Reshaping a helical minibinder against translin

The surface that the binder covered on translin, here a protein from Chloroflexota, was a long helical stretch with a greasy middle and charged ends, together with an arginine-rich patch on another helix. The binder was a 65-residue miniprotein with two helices and a highly charged N-terminal segment. All structures and outcomes here were computed, so every change in binding is a prediction and none is a measurement.

Target sequence: MSIEQIVAGCVVQLESIHAARERAIAATRILVRQSANSIRAAHRGDFATARHLLEMAGEVVAELYDATAGAPEVRYAGYTQDALKEFAEAHLVVAFLAGDAPPTGEMIGVEPAAYLNGLAEAASELRRAILDDLRRGDVSRVEQLLTVMDDIYSALITVDYPEAITGGLRRSTDALRAVLERTRGDVTAALRQEQLTAAMQALEARLNVD

Starting binder: RRRRRRRRRRDDDDDDDDLFFELGEKLFKMFMKLFKKVVKYMSDGGDDPEVIEEFLKIVEWFFGL

Predicted structure:
């Protein structure tokens, strides 16, 4: 076998990897957009649209796996795993905001590192829902969502594996800790202000009874 | 990208600052409305110690006393 024939054989394999990469990048762009749009729908309480977008995103995940079946270097590339992380995040945000049980990584086809990082980001995303609720004077699910954030953080800090295996989970967990602490302070302040509001309204009502 | 992720969370964007600003403005307007009613109550001869005590607690909270 000539050096030329040896090199040509390598080039055939590189062509296959390149084709897989082009398909995967196209799929990841759609997946990220549909996942982000699902999160936005969930924040406005449109869970029907949010779930529909996740169904469509699930079809894109299937295409992504088909595209990468023979190309593990594309399957485990950062752009592929980041898109799967966003998909897991969207599933988790929709479940938490709808009051549903969260799906497992197996149920949605997302491997542990991407799933756990998505879980950390979903927990951080719950801060937006809490703040939106507080802005509207709605405290009905604030403590529940804050408990979900705390439970996620408490579970994630027990994961003790190298960052290379977990896809940077320590960094994601540290970011969540900061978000959780800030959210706890904001909730405490908002609940105290509601108590003050109630006290002012009660005194005002007493003065109006005449 | 990092900016997009940070804008969703708690960077220097509108979510956190707007929440506290809106709450502070609402509370101050409510306090000023209440203050005017308490002044009128007292000017009309009102002297109920519970009214005065509850108002002073509200003032203490508002001004950090």
């Amino acid at each position: 076998m000539s050096i030329e024939q040896i090199v040509a054989g390598c080039v055939v394999q590189l062509e296959s990897i390149h084709a897989a990469r082009e398909r995967a990048i196209a799929a990841t762009r759609i997946l990220v957009r549909q996942s982000a749009n699902s999160i936005r729908a969930a924040h406005r309480g449109d869970f029907a649209t949010a779930r529909h977008l996740l169904e469509m995103a699930g079809e894109v995940v299937a295409e992504l796996y088909d595209a990468t079946a023979g190309a593990p270097e594309v399957r485990y590339a950062g752009y592929t795993q980041d898109a799967l992380k966003e998909f897991a995040e969207a599933h988790l945000v929709v479940a938490f905001l709808a009051g549903d049980a969260p799906p497992t990584g197996e149920m949605i086809g997302v491997e542990p590192a991407a799933y756990l990082n998505g879980l950390a980001e979903a927990a951080s995303e719950l801060r937006r829902a809490i703040l939106d609720d507080l802005r509207r004077g709605d405290v009905s699910r604030v403590e529940q969502l804050l408990t979900v954030m705390d439970d996620i953080y408490s579970a994630l800090i027990t994961v003790d594996y190298p960052e290379a295996i977990t896809g940077g989970l320590r960094r994601s967990t540290d970011a969540l800790r900061a978000v959780l602490e800030r959210t706890r302070g904001d909730v405490t302040a908002a609940l105290r202000q509601e108590q003050l509001t109630a006290a002012m309204q009660a005194l005002e009502a007493r003065l109006n009874v005449d | 990208r990092r900016r997009r992720r940070r804008r969703r969370r708690r960077d220097d964007d509108d979510d956190d600052d707007d929440l506290f600003f809106e709450l502070g403005e609402k509370l101050f307007k409510m306090f000023m409305k209440l203050f005017k009613k308490v002044v009128k109550y007292m000017s009309d001869g009102g002297d109920d110690p519970e009214v005065i005590e509850e108002f002073l607690k509200i003032v203490e909270w508002f001004f950090g006393l």

In the starting model, binder Leu27, Met30, Phe31, Leu34 and Ile58 gathered around target Met200, with target Leu196 and Leu203 on either side. Binder lysines paired with target Glu204, and acidic residues early in the first helix faced target Arg127, Arg128, Arg135 and Arg182. Each round made one or more substitutions in the incumbent, the best binder so far, and was judged against it.

Round 1 combined p.Phe20Met, p.Leu27Asn and p.Met30Leu, and predicted binding improved. In the binder's first helix, Leu27 had simply packed against target Gln193, Leu196 and Met200. Asn27 still touched the latter pair, but its amide added hydrogen bonds to Thr197 and to both the side chain and backbone of Gln193. Met20 lay on target Ala189, where the phenylalanine had met Asp186, and Leu30 kept target Met200 while giving up Thr197 and Gln201. The hydrogen bonds were an appealing explanation, though no substitution was tested alone. All three were carried forward.

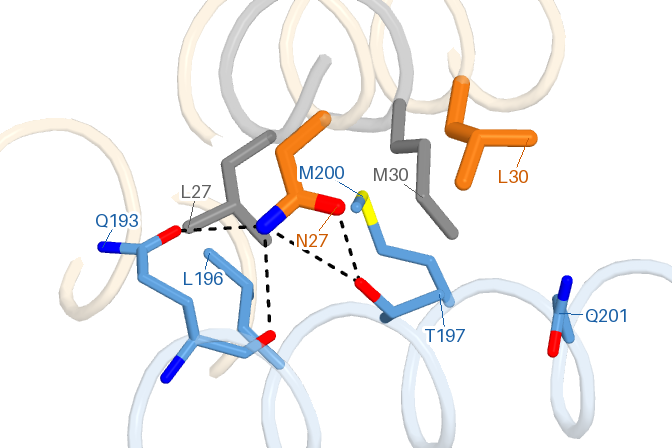
Binder p.Leu27Asn and p.Met30Leu beside target Gln193, Thr197 and Met200, with old side chains in gray, new ones in orange and target residues in blue. These views use one predicted model apiece and draw its polar contacts as dashes; a bond that most other predictions lack is treated as absent in the text.

Round 2 tried p.Leu19Asp, p.Lys33Tyr and p.Trp61His. Computed binding went down, and the incumbent stayed. Binder Asp19 formed a salt bridge with target Arg135 but lost the leucine's packing on Leu131 and Leu134. Tyr33 replaced a salt bridge to target Glu204 with a hydrogen bond. In the second helix, His61 touched only target Leu196, whereas tryptophan had also reached Arg192 and Gln195. The binder shifted as a whole, and its Glu22 and Lys37 lost their salt bridges. Reduced nonpolar coverage may have mattered, but the blame could not be divided.

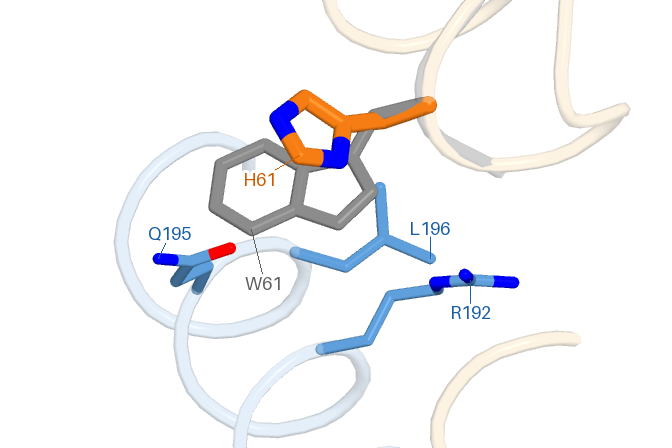
Binder p.Trp61His near target Arg192, Gln195 and Leu196, with the old binder laid onto the new pose.

With p.Leu23Asp, p.Leu34Ser and p.Ile58Met in round 3, predicted binding was sharply reduced and the variant was dropped. No reliable pose emerged, leaving only the old contacts to reason from. Binder Leu23 had rested on target Ala190 and Gln193, Leu34 on Met200, Leu203 and Glu204, and Ile58 on Ala199, Met200 and Leu203. Turning two interface leucines into small polar residues plausibly stripped away essential packing, although the methionine could also have contributed.

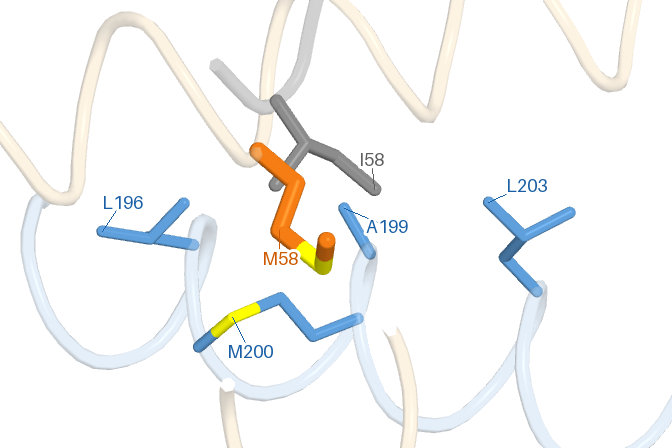
Binder p.Ile58Met near target Ala199, Met200 and Leu203, with the variant laid onto the earlier design's pose.

Round 4 made a single substitution, p.Asp16Phe, and computed binding went up. In the incumbent, binder Asp16 had lain against target Leu131, without the salt bridges of the starting model. Phe16 kept that contact and also reached target Asp186. An aromatic ring probably made a better neighbor for leucine than a carboxylate, which is costly to shield from water. Nearby, binder Asp13 gained a salt bridge to target Arg127. This variant became the incumbent.

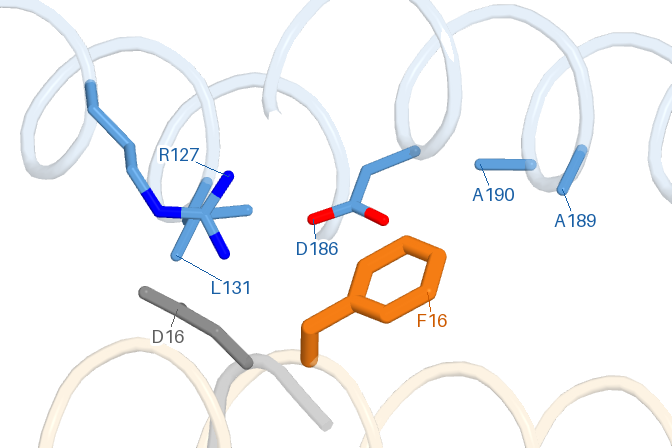
Binder p.Asp16Phe among target Arg127, Leu131 and Asp186, with the old binder laid onto the new pose.

In round 5, p.Leu19Phe improved predicted binding and was kept. Old and new side chains both packed on target Leu134 and Arg135, so the contacts alone did not explain the gain. The broader ring may have covered the leucine and the arginine's hydrocarbon stem more fully. That reading also fitted round 2, where aspartate at this position had lost the target's leucines.

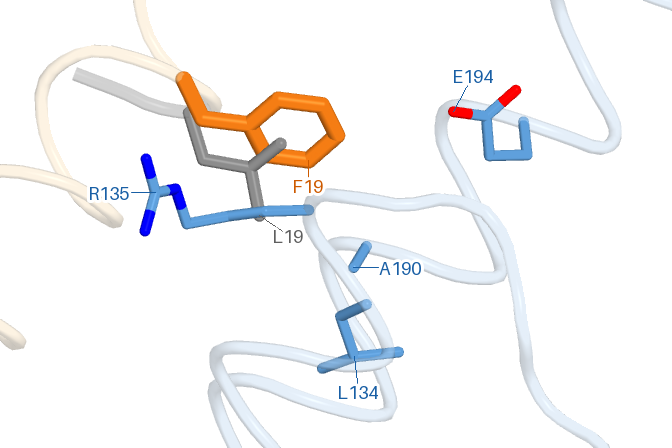
Binder p.Leu19Phe beside target Leu134 and Arg135.

Predicted binding was unchanged by p.Lys33Arg in round 6. Arginine preserved the binder's salt bridge to target Glu204, though not the lysine's packing against it. Either positive side chain seemed adequate, and the incumbent kept its lysine.

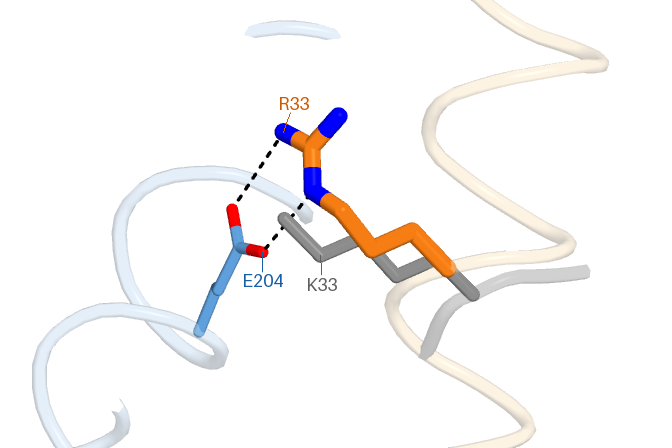
Binder p.Lys33Arg next to target Glu204.

Round 7 brought p.Arg5Asn, which left computed binding about level and was not adopted. Arg5, in the binder's N-terminal loop, had formed a salt bridge with target Glu89, while asparagine found no lasting partner. An exposed ion pair on a flexible tail was probably worth little.

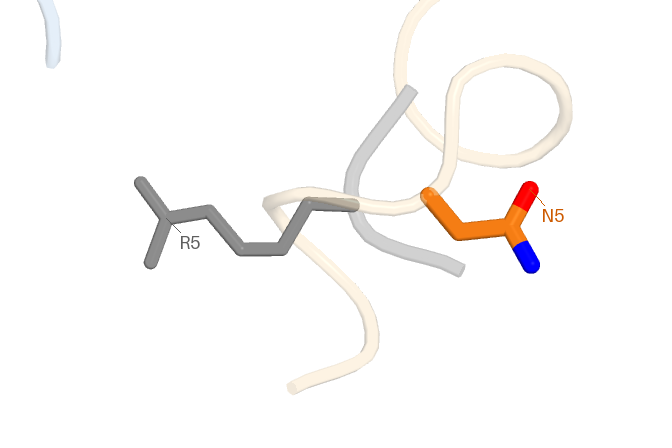
Binder p.Arg5Asn, with the old binder laid onto the new pose and no target residue close enough to draw.

Round 8 tested p.Arg8Gly, and predicted binding held steady. Binder Arg8 had touched target Arg40 and sat near the like charge of both that residue and Arg128. Glycine removed the packing and the possible repulsion together, with no net benefit, so the incumbent stood.

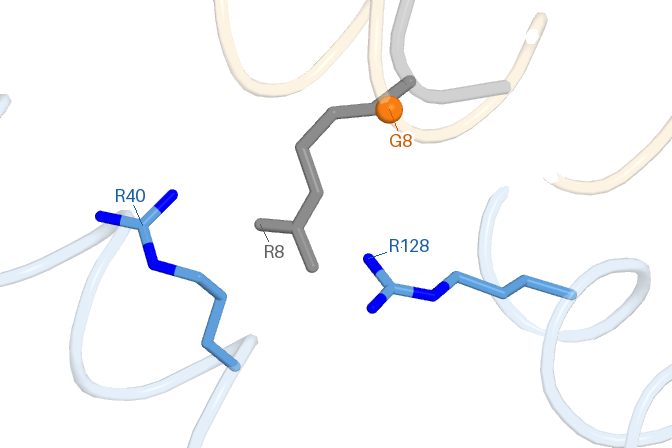
Binder p.Arg8Gly near target Arg40 and Arg128.

The substitution in round 9, p.Arg6Tyr, made no appreciable difference to computed binding. Neither side chain at this binder loop position held a stable contact with the target, so the ring apparently had nothing to settle on. It was set aside.

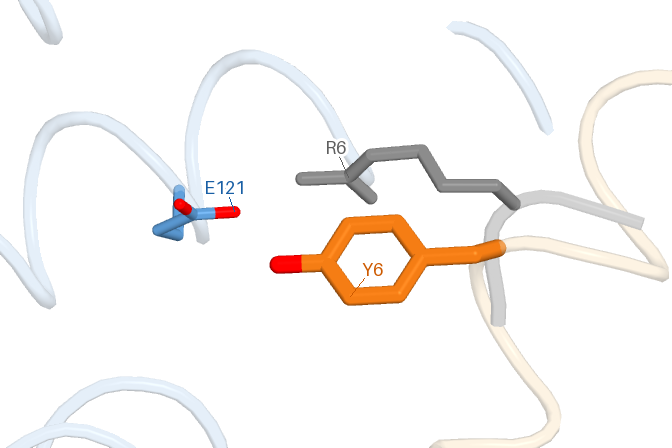
Binder p.Arg6Tyr with target Glu121.

In round 10, p.Arg1Trp left predicted binding essentially unchanged. The binder's first residue went from having no regular partner to packing on target Val32, and binder Arg2 and Arg5 paired with target Asp82 and Glu86. Pinning down a mobile tail costs conformational freedom, which may have offset these additions. The incumbent remained.

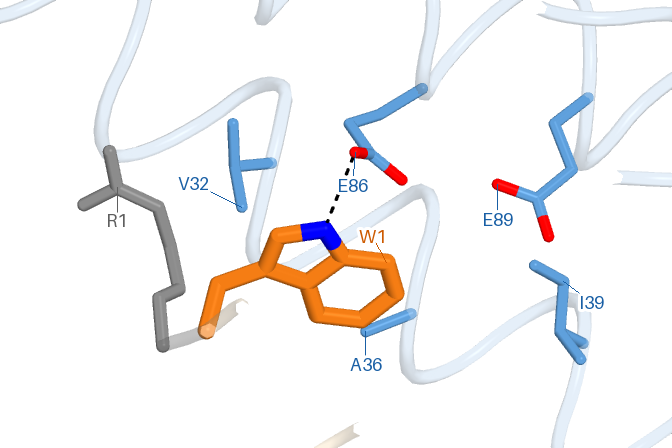
Binder p.Arg1Trp near target Val32, Ala36 and Ile39.

Round 11 joined p.Gly24Arg, p.Trp61Met and p.Phe62Tyr, and computed binding rose. Binder Gly24 had only grazed target Gln193, whereas arginine packed against it. Replacing glycine can also stabilize a helix. Near the end of the second helix, Met61 kept target Gln195 and Leu196 and exchanged Arg192 for Ala199, a nonpolar stretch suited to a flexible, greasy side chain. Tyr62 sat on target Leu196 as phenylalanine had. The individual contributions could not be separated, and all three passed into the new incumbent.

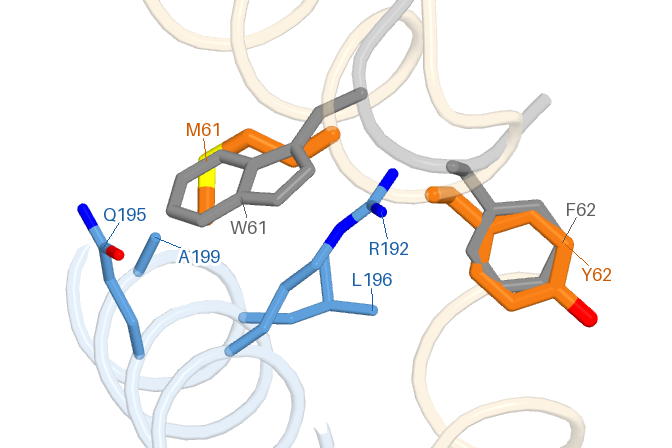
Binder p.Trp61Met and p.Phe62Tyr beside target Gln195, Leu196 and Ala199.

Together, p.Asp12Leu, p.Lys33Arg and p.Ile58Val left predicted binding about the same in round 12. Binder Leu12 added target Leu131 to the aspartate's contact with Arg128, and Arg33 again paired with target Glu204. The shorter Val58 held target Ala199 and Met200 but no longer reached Leu203. A gain and a loss in packing might have cancelled, or both might have been minor. None was retained.

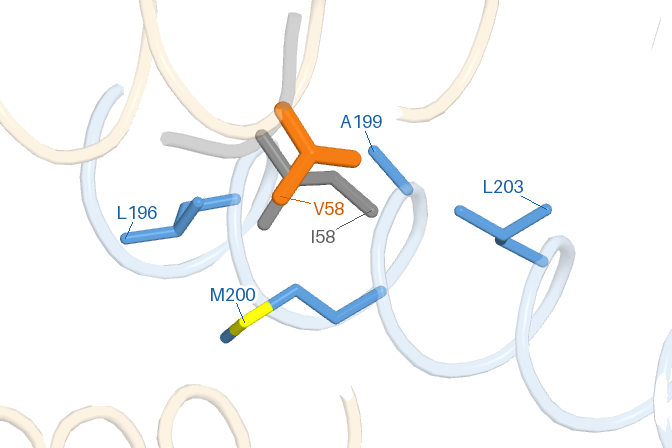
Binder p.Ile58Val facing target Ala199, Met200 and Leu203.

Round 13 applied p.Arg8Gly to the current incumbent, with no real change in computed binding. This time neither arginine nor glycine engaged the target consistently, further suggesting that this binder side chain was dispensable. The incumbent was left as it was.

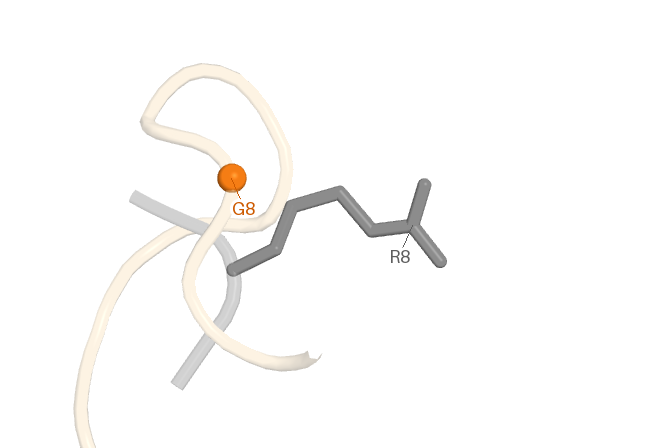
Binder p.Arg8Gly, with no target residue near enough to be drawn.

In round 14, p.Phe31Lys reduced predicted binding and was rejected. Binder Phe31 had packed on target Met200, which the lysine scarcely brushed, and binder Asn27 also lost its contact with target Leu196. Methionine offers a good surface for an aromatic ring and no partner for a positive charge, so lost hydrophobic packing was the likely cause.

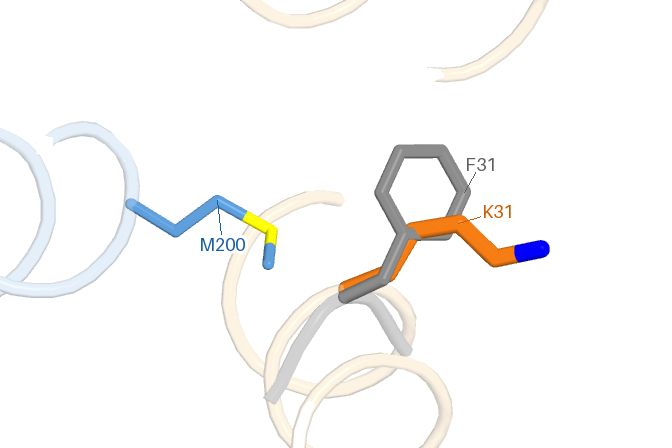
Binder p.Phe31Lys beside target Met200.

Round 15 grouped p.Leu23Met, p.Glu54Met and p.Ile58Val, and computed binding stayed level. Binder Met23 touched target Gln193 and Glu194 just as leucine had. Met54 extended the glutamate's contact with target Leu203 to Ala202 and Arg206, while Val58 again fell short of Leu203. The binder's Lys33 and Lys37 also stopped packing on target Glu204. The contacts were redistributed to no evident advantage, and the incumbent held.

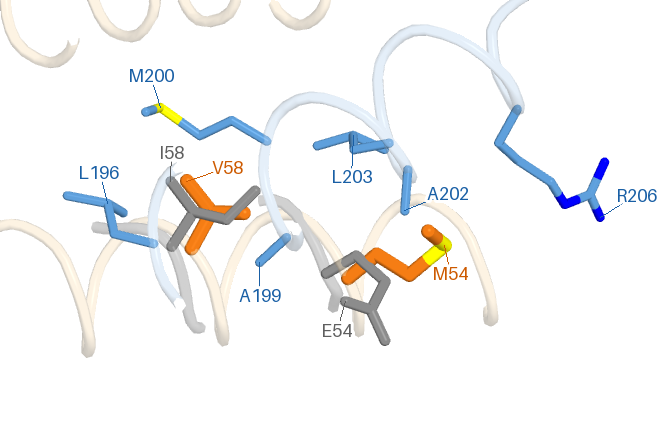
Binder p.Ile58Val and p.Glu54Met along target Ala199, Met200, Ala202, Leu203 and Arg206.

After p.Val51Ile in round 16, predicted binding was unchanged. Early in the binder's second helix, valine had leaned on target Arg206, while isoleucine met Leu203 and Leu207. That looked like a better chemical match, and the contacts did not explain why it brought no gain. Valine stayed.

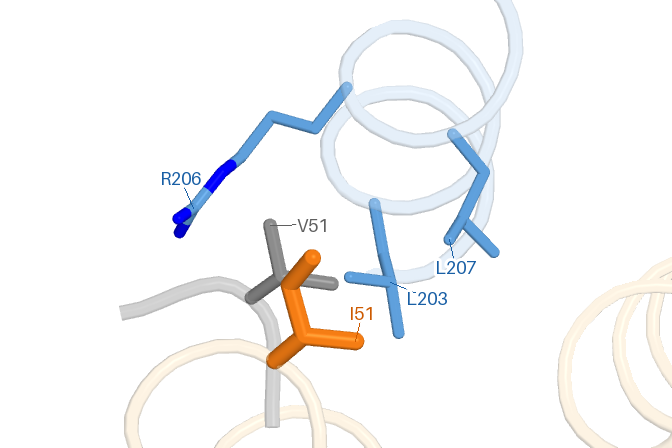
Binder p.Val51Ile among target Leu203, Arg206 and Leu207.

Round 17 combined p.Asp12Leu, p.Val51Ile and p.Ile58Val, leaving computed binding much where it was. Binder Leu12 spread from target Arg128 to Arg127 and Leu131, Ile51 traded target Arg206 for Leu207, and Val58 gave up target Leu203. These substitutions again appeared tolerable without being helpful as a set, and they were not carried forward.

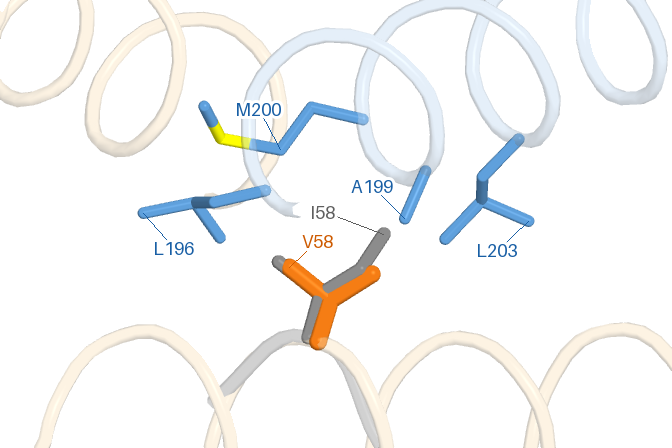
Binder p.Ile58Val near target Leu196, Ala199, Met200 and Leu203.

The best design overall was therefore the incumbent from round 11, carrying p.Asp16Phe, p.Leu19Phe, p.Phe20Met, p.Gly24Arg, p.Leu27Asn, p.Met30Leu, p.Trp61Met and p.Phe62Tyr. Its predicted binding was greatly improved over the start, and its interface was modelled with confidence.

Final binder: RRRRRRRRRRDDDDDFDDFMFELREKNFKLFMKLFKKVVKYMSDGGDDPEVIEEFLKIVEMYFGL

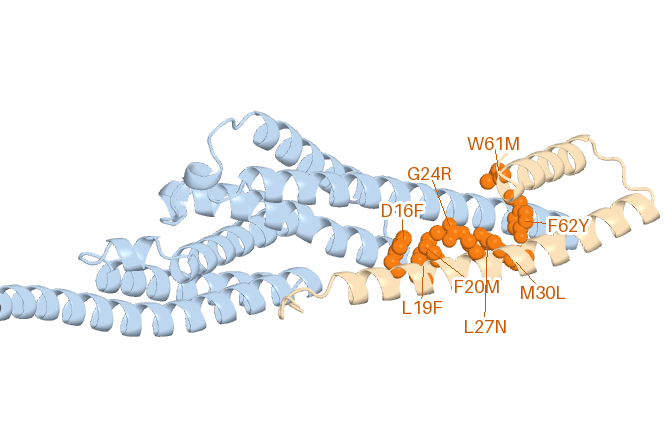
The whole final complex, with the target in pale blue, the binder in pale orange and side chains that differ from the start as orange spheres.

For this target, the predictions favored nonpolar coverage of two patches. At target Leu131, Leu134 and Arg135, they favored phenylalanine at binder positions 16 and 19, each supported by a single substitution. Along target Leu196, Ala199, Met200 and Leu203, they favored keeping Phe31, in a hydrophobic face that also included binder positions 30, 34, 55, 58, 61 and 62. Between the patches, the preferred design had Met20 on target Ala189 and Ala190, Leu23 and Arg24 against Gln193, and Asn27 hydrogen bonding to Gln193 and Thr197, though these substitutions were only assessed in groups.

Complementary charge belonged at the rim in these models, with binder Lys33 and Lys37 facing target Glu204, and binder Asp48 and Glu50 facing target Arg206. Substitutions in the N-terminal loop offered no predicted gain. What the predictions disfavored was putting charged or small polar side chains where the binder relied on greasy packing, most clearly at position 31 and, on the evidence of combined substitutions, at positions 19, 23 and 34.